Designing a minibinder against YciE

The target is the ferritin-like metal-binding protein YciE from Actinomycetes.

Target sequence: MTAREKVIDWLNDAHAMERALEEVLQRHAKDAEGEAEVQARIERHIDETRGQAETVRGCIESLGGDVSGSKDAFAKMFGAMQGMANRPMADTMLKNALADFAAEQFEIACYRALIVACQEIGEEDVAFRLTDILHEEESMAQFLDQHLPGAVRAALVDSQ

Starting binder sequence: DRDIDRLQLRFFKRVVEFLDAVDEGEDEEETKRRFRAAVAAAREILRSTGDPNTRLYAYFTALAMAAVFNEDFGEDLDEEIEDLLEDDD

Structure prediction before any mutation:
């Protein structure tokens, strides 16, 4: 597989990731009813996620690729992350925050890898567009980090 | 930090390679090999940073990969992830 073909394949992974995340975020926004600041930020991120999927599709097409419908393992992985966070009602907001934060960190890593890969093959316009997505994901990760860091860390430390 | 960024890129690449094996219907041996390569990359991240958020990301991603593998092949790979929490201290 050529470097260009690998980049197209990774962009398809990112596209599948964005599609899977939108549905998860819609459930988490509903769960955040009563937490107005959190709910509004999640709802804004749903809009960002939709725009990101459109941007990634455009990048795939600009490189001569097609959007693939065969990336089911990303949906399975995000479903598994959600299953770990969506255990019975006690802790719903904490478990959703854990899943969302893990997803954001994975997205940040994904877009950092894609930006480097695009730069290596000389596709600087694509790298620029993906950098805008990375900034959105970093902003959401920062929001989550500011709002739930103590509860997440306490849960991990107490599990020793 | 440039070193942690390179480790995160390596981890991402290996996670994608594992997910590709699942989607392409690779046999159990090859899929497990890719799973283990991704877990090794997660371990390198955990050895390289004390940042709780980065460590949580590596751990939950590895657990999710194990869940995907276990669903497809009926094996229990959770033990290979278990010691990620028990590193060092």
């Amino acid at each position: 597989m050529t470097a260009r073909e690998k980049v197209i394949d990774w962009l398809n992974d990112a596209h599948a990731m964005e599609r899977a995340l939108e549905e998860v975020l819609q459930r988490h926004a509903k769960d955040a009813e009563g937490e107005a600041e959190v709910q509004a930020r999640i709802e804004r991120h749903i809009d960002e996620t939709r725009g990101q999927a459109e941007t990634v599709r455009g990048c795939i097409e600009s490189l001569g690729g097609d959007v693939s419908g065969s990336k089911d393992a990303f949906a399975k992985m995000f479903g598994a992350m959600q299953g770990m966070a969506n255990r019975p009602m006690a802790d719903t907001m904490l478990k959703n925050a854990l899943a969302d934060f893990a997803a954001e960190q994975f997205e940040i890593a994904c877009y950092r890898a894609l930006i480097v890969a695009c730069q290596e093959i000389g596709e600087e316009d694509v790298a620029f567009r993906l950098t805008d997505i990375l900034h959105e994901e970093e902003s959401m990760a920062q929001f989550l980090d500011q709002h739930l860091p103590g509860a997440v860390r306490a849960a991990l430390v107490d599990s020793q | 930090d440039r070193d942690i960024d390179r480790l995160q890129l390596r981890f991402f690449k290996r996670v994608v390679e594992f997910l590709d094996a699942v989607d392409e219907g690779e046999d159990e041996e090859e899929t497990k090999r890719r799973f283990r390569a991704a877990v090794a990359a997660a371990r390198e991240i955990l050895r390289s940073t004390g940042d709780p958020n980065t460590r949580l990301y590596a751990y939950f991603t590895a657990l999710a990969m194990a869940a995907v593998f276990n669903e497809d092949f009926g094996e229990d790979l959770d033990e290979e992830i278990e010691d990620l929490l028990e590193d060092d201290d």

All structures and binding outcomes described here are computed, not measured.

1. Briefly, what do tryptophan in place of the binder's Phe12 and arginine in place of its Lys13 do to binding? They improve it in the prediction, and this candidate becomes the parent, the design on which further replacements are made. In the binder's first helix, the larger ring keeps the target's Phe106, Ala109 and Cys110 and trades Ala113 for Trp10. Arginine lies against the target's Trp10, as lysine did. Added aromatic surface may help, but the two replacements cannot be judged separately.

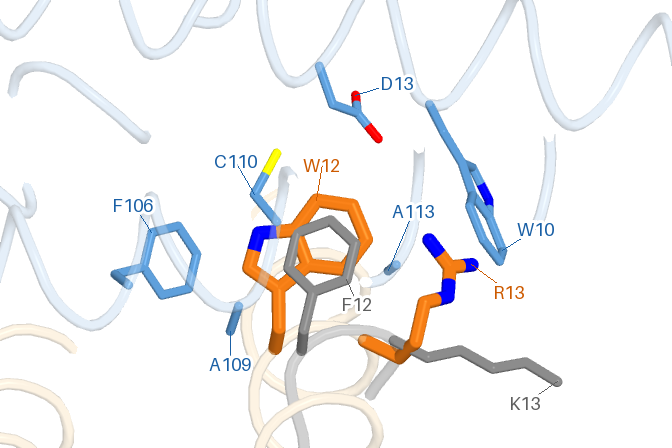
Tryptophan replacing Phe12 and arginine replacing Lys13, with old side chains gray, new ones orange and target residues, including Trp10 and Phe106, blue. Dashes in these pictures mark polar contacts in a single prediction; the text follows the consensus of the predictions, so the two can differ.

2. With phenylalanine in place of the binder's Leu9, in which direction does binding move? Sharply upward, as predicted, and the replacement is kept. Leucine meets only the target's Ala113, whereas phenylalanine also reaches its Trp10. A flat, nonpolar ring seems well suited to spanning these two residues.

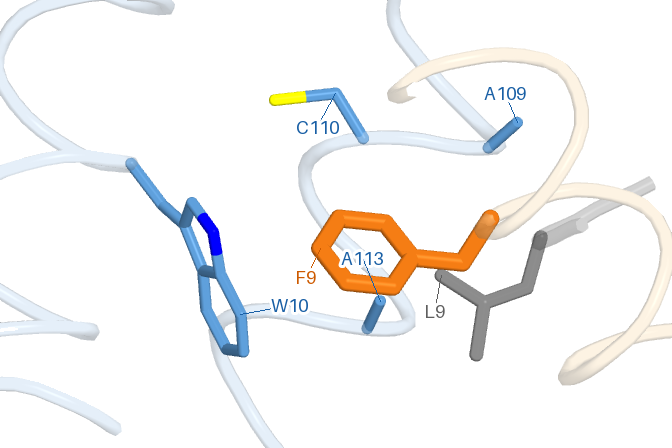
Phenylalanine replacing Leu9, near target Trp10 and Ala113.

3. Is a candidate with leucine in place of the binder's Arg13 and asparagine in place of its Phe60 a stronger binder than the parent, or a weaker one? A weaker one, by prediction, so the parent stays. Leucine still meets the target's Trp10. In the third helix, Phe60 rests against the target's Met84, Leu98, Ala99 and Ala102, while asparagine only grazes that area. A small polar group probably suits this greasy patch poorly, though the leucine may share the blame.

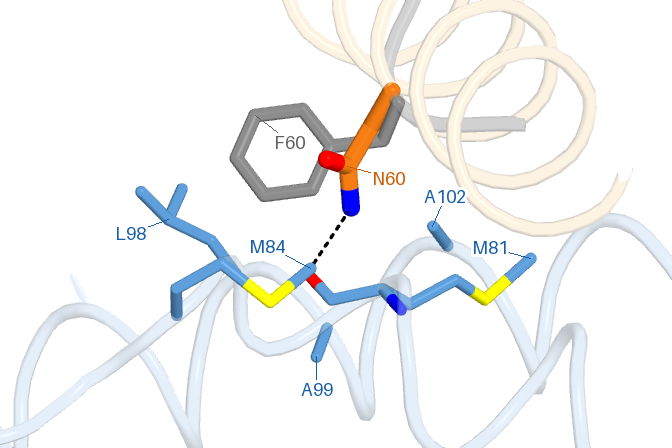
Asparagine replacing Phe60, near target Met81, Met84, Leu98 and Ala102.

4. If leucine stood in place of the binder's Trp12, would you expect stronger or weaker binding? Much weaker, according to the model, and tryptophan stays. In the parent, its ring touches the target's Asp13, Phe106 and Cys110; leucine reaches only Ala109 and Cys110. Being hydrophobic is apparently not enough without the breadth of a ring.

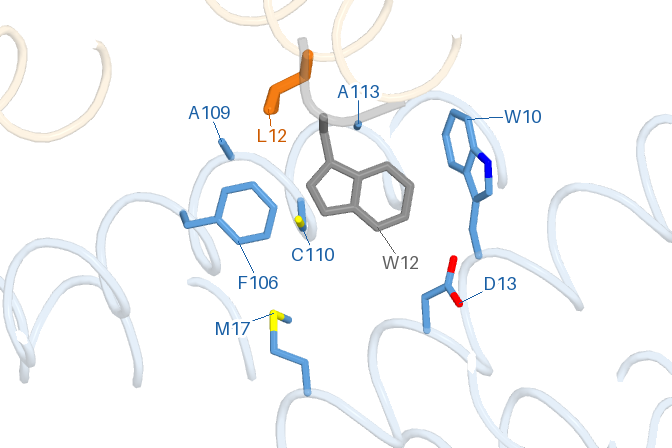
Leucine replacing Trp12, near target Asp13, Phe106, Ala109 and Cys110.

5. How does binding respond to arginine in place of the binder's Gln8 and glycine in place of its Ala64? It is predicted to improve, and both replacements are carried forward. Glutamine only brushes the target's Ala109, while arginine hydrogen-bonds to its Gln105, backbone included, despite the nearby positive charge of its Arg112. Glycine gives up most of alanine's contact with the target's Met77, Ala80 and Met81. The new bonds or a closer fit of the helix could be responsible, but neither replacement is tested alone.

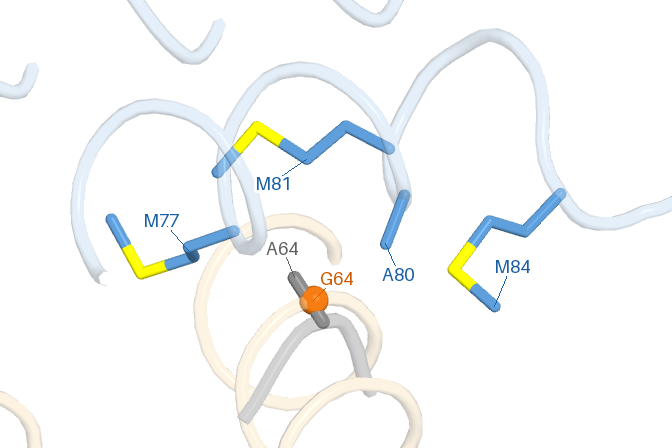
Glycine replacing Ala64, near target Met77, Ala80 and Met81.

6. Which way does binding shift with isoleucine in place of the binder's Phe60? Upward in the prediction, making this the new parent. Isoleucine keeps the target's Leu98 and Ala102 and exchanges Ala99 for Met81. The binder's Asn53 also gains a hydrogen bond to the target's Asp145. This patch seems to welcome a compact, branched hydrophobic group and to have no need of a ring.

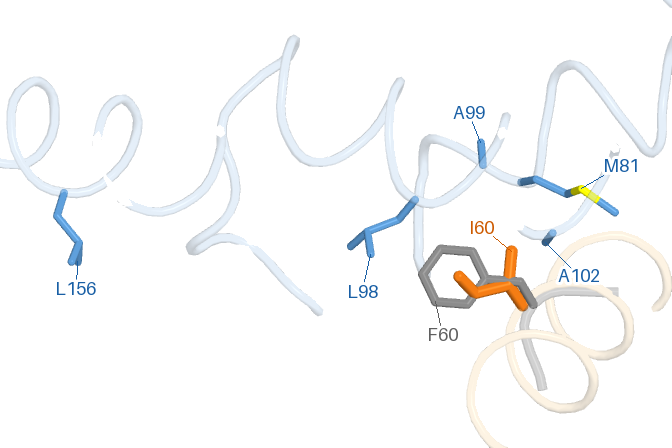
Isoleucine replacing Phe60, near target Met81, Leu98 and Ala102.

7. Which better describes the candidate with tryptophan in place of the binder's Tyr57 and histidine in place of its Asp78, stronger or weaker? Weaker, as modelled, so neither is adopted. Tryptophan keeps tyrosine's contacts with the target's Ala102, Gln105 and Phe106 and adds Ala109. In the fourth helix, histidine loses aspartate's hydrogen bond to the target's Asn86 and finds no lasting partner. Either that loss or the bulkier ring could be the cost.

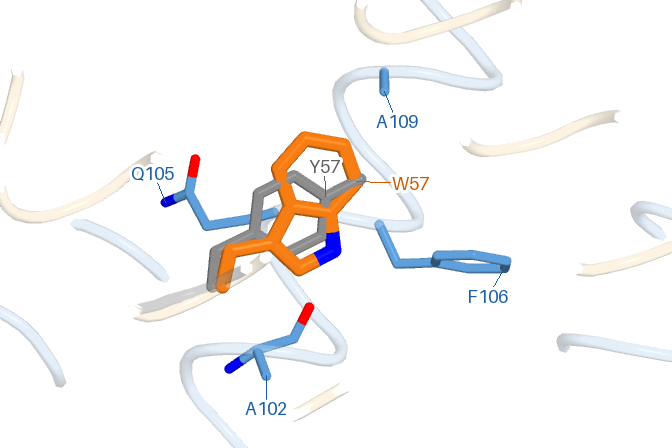
Tryptophan replacing Tyr57, near target Ala102, Gln105, Phe106 and Ala109.

8. If lysine were put in place of the binder's Phe9, would you call the result stronger or weaker? Far weaker in the prediction, and the parent stands. Lysine keeps the target's Ala113 but leaves Trp10 and lies against Arg112. Losing the aromatic pairing while bringing positive charges together probably explains the drop.

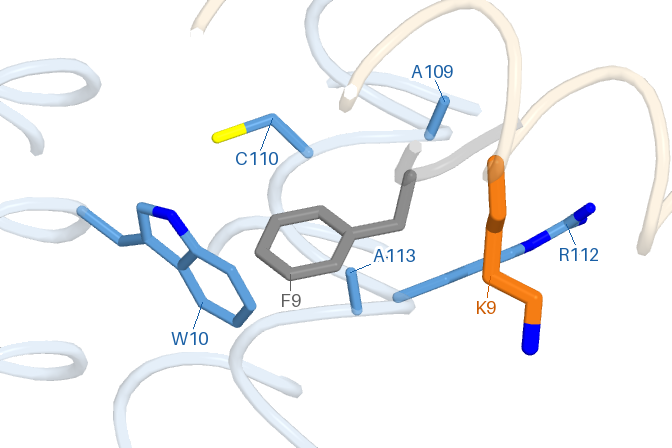
Lysine replacing Phe9, near target Trp10, Arg112 and Ala113.

9. In brief, what does valine in place of the binder's Thr61 do to binding? Essentially nothing, by prediction, so threonine stays. Threonine touches the target's Met81, while the similarly shaped valine touches Met77 and Phe106. Exchanging one nonpolar contact for others seems to come out even, with little depending on the hydroxyl.

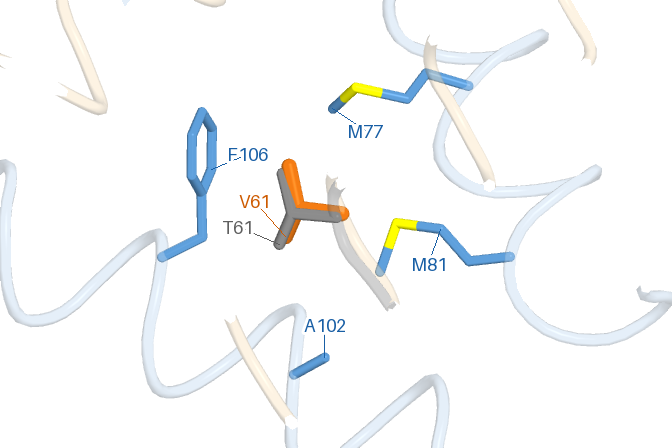
Valine replacing Thr61, near target Met77, Met81 and Phe106.

10. Where does binding go with tryptophan in place of the binder's Phe9 and leucine in place of its Arg13? Steeply downward in the model, and both are dropped. Tryptophan still meets the target's Trp10 and Ala113, and leucine still meets Trp10, so the contacts do not explain the loss. The ring may be too large, or the arginine may matter; Leu13 also appears in the weaker third candidate.

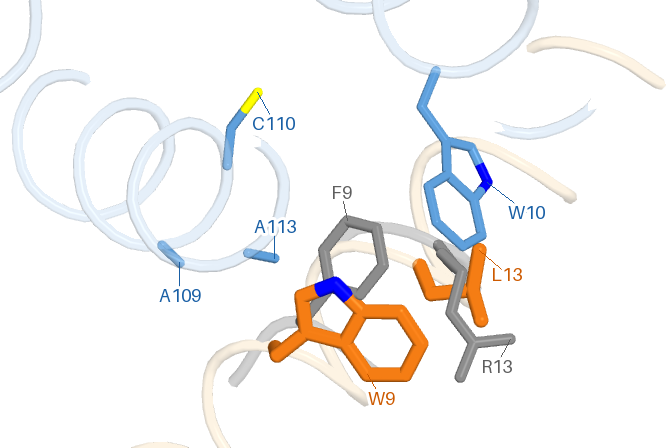
Tryptophan replacing Phe9 and leucine replacing Arg13, near target Trp10 and Ala113.

11. Does methionine in place of the binder's Leu56 make a stronger binder or a weaker one? Neither; it is predicted to bind about as well, and leucine remains. The longer, flexible side chain settles against the target's Leu98, which leucine only skims. Firming up this third-helix contact appears to be worth little.

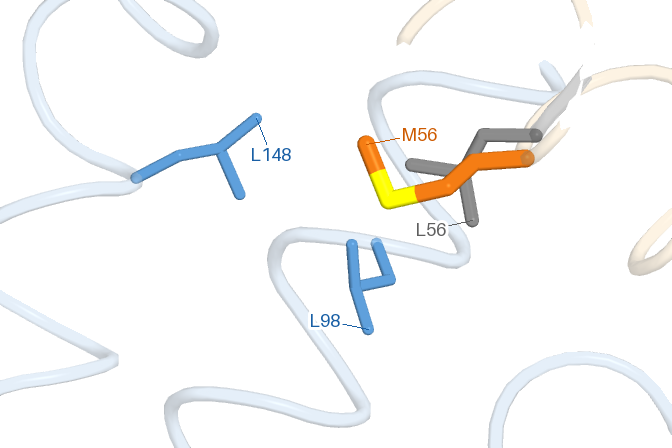
Methionine replacing Leu56, near target Leu98 and Leu148.

12. Suppose valine stood in place of the binder's Phe9: would the result be stronger or weaker? Much weaker, as computed, so it is set aside. Valine retains the target's Ala113 but misses Trp10. The binder's Trp12 picks up Trp10, Ala109 and Ala113 on the target, evidently without making up the loss. Like the original leucine, valine seems to lack the ring's reach.

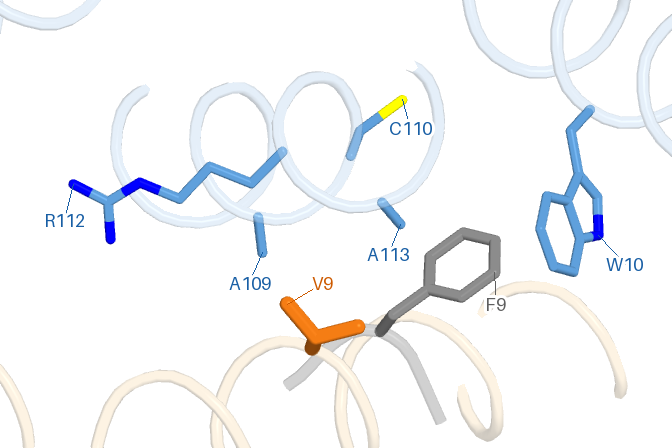
Valine replacing Phe9, near target Trp10 and Ala113.

13. What is the effect of tyrosine in place of both the binder's Phe9 and its Trp12? It greatly impairs predicted binding, and the parent is unchanged. Tyr9 touches the target's Ala113 but loses Trp10. Tyr12 keeps the target's Phe106 and Cys110 and trades Asp13 for Ala109. The hydroxyls may sit poorly on this largely nonpolar surface, but the loss cannot be assigned to either position alone.

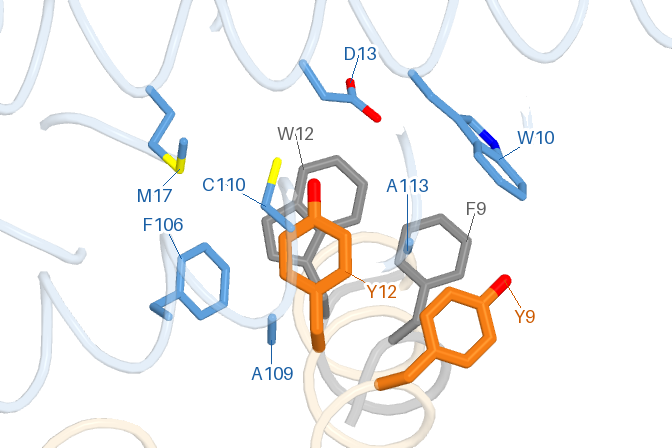
Tyrosines replacing Phe9 and Trp12, near target Trp10, Phe106, Cys110 and Ala113.

14. In which direction does arginine in place of the binder's Asn53 move binding? In neither, to any clear degree, in the prediction, so asparagine stays. Both residues lie against the target's Phe101, and arginine turns the hydrogen bond with its Asp145 into a salt bridge. The cost of ordering a long, charged side chain and stripping away its water may cancel the benefit.

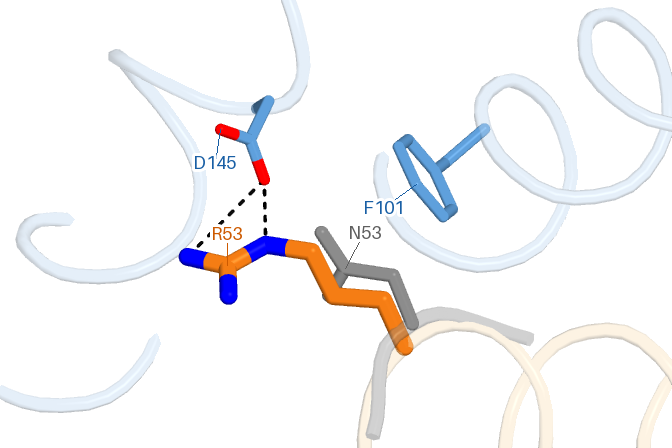
Arginine replacing Asn53, near target Phe101 and Asp145.

15. With methionine in place of the binder's Trp12, is the candidate stronger or weaker than the parent? Far weaker, by prediction, and it is not kept. Tryptophan lies against the target's Asp13, Phe106 and Cys110, but the methionine version cannot be placed reliably, leaving its contacts uncertain. Together with the leucine result, this suggests that the site favors a broad, rigid ring.

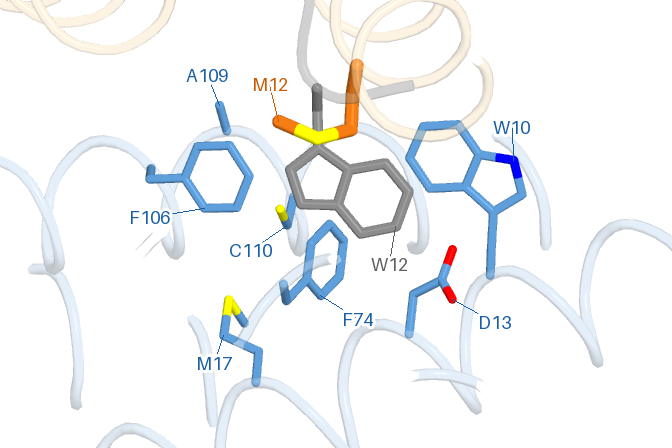
Methionine replacing Trp12, shown with target Asp13, Phe106 and Cys110.

16. If leucine were in place of the binder's Val16 and tyrosine in place of its Leu56, would you expect stronger or weaker binding? Weaker, as modelled, so the parent holds. Leu16 keeps valine's contacts with the target's Asp13 and Phe74 and adds Lys71 and Phe106. Tyr56 loses the faint touch on the target's Leu98 and makes no stable contact. Crowding at position 16 or a poorly seated tyrosine is possible, but the contacts do not settle the matter.

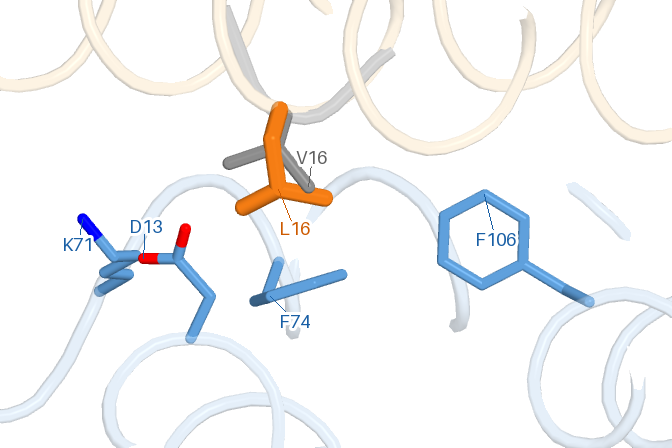
Leucine replacing Val16, near target Asp13, Lys71, Phe74 and Phe106.

17. Briefly, how does valine in place of the binder's Arg8 affect binding? It impairs it severely in the prediction, and arginine is retained. In the current parent, arginine only brushes the target's Gln105 and Ala109, without its earlier hydrogen bonds, while valine rests against Ala109. These contacts do not account for so large a drop. Valine's poorer fit to helical structure may contribute.

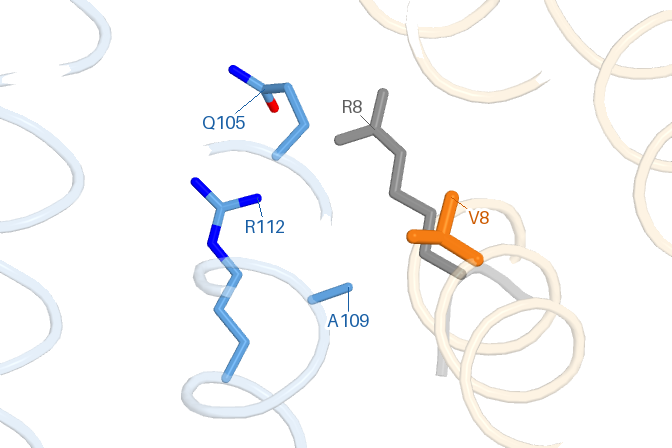
Valine replacing Arg8, near target Gln105, Ala109 and Arg112.

18. Which way does binding move with aspartate in place of the binder's Phe9? Far downward, as predicted, so phenylalanine stays. Aspartate loses the target's Trp10 and Ala113 and forms no lasting contact of its own. A short, charged side chain is probably a poor match for this nonpolar spot.

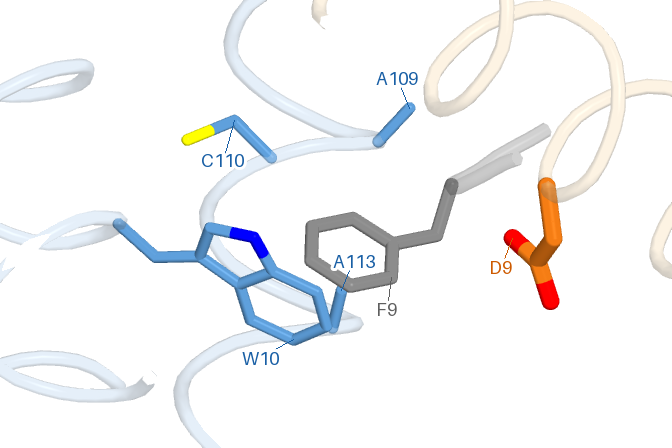
Aspartate replacing Phe9, near target Trp10 and Ala113.

The best design overall is the sixth candidate, which carries Arg8, Phe9, Trp12, Arg13, Ile60 and Gly64. Its interface is modelled with confidence, and it is predicted to bind far better than the starting design.

Final binder sequence: DRDIDRLRFRFWRRVVEFLDAVDEGEDEEETKRRFRAAVAAAREILRSTGDPNTRLYAYITALGMAAVFNEDFGEDLDEEIEDLLEDDD

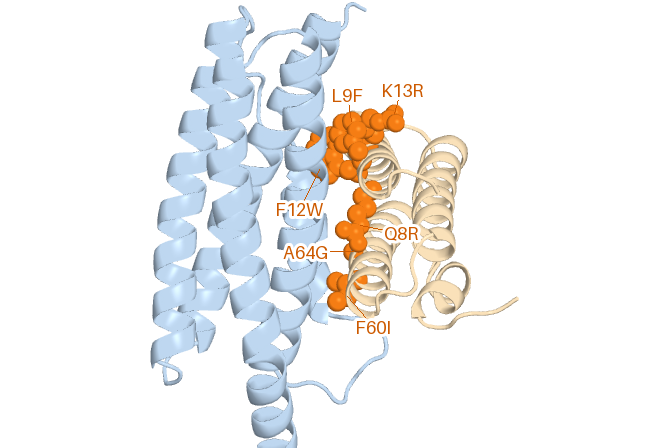
The final complex, with the target pale blue, the binder pale orange and side chains that differ from the start shown as orange spheres.

The predictions favor aromatic anchors on the binder's first helix: phenylalanine at 9, spanning the target's Trp10 and Ala113, and tryptophan at 12, against its Phe106 and Cys110. They prefer arginine to valine at binder position 8, and less certainly favor arginine at 13. On the third helix, they favor isoleucine at 60, facing the target's Met81, Leu98 and Ala102. Positions 53, 56 and 61 tolerate the single replacements tried, without predicted gain.

The rest of the modelled interface is largely untested. The binder's Val15, Val16, Leu19, Val22 and Val68 cover the target's nonpolar surface around Ala73, Phe74 and Met77, and its Tyr57 lies against the target's Phe106. The binder's Asp5 and Asp20 form salt bridges with the target's Arg112 and Lys71, while its Asp23 and Asp78 supply hydrogen bonds.

The predictions argue most strongly against small aliphatic or charged residues at binder position 9 and against leucine or methionine at 12. Other rings at these positions, and a polar residue at 60, also fare poorly, though only in paired replacements.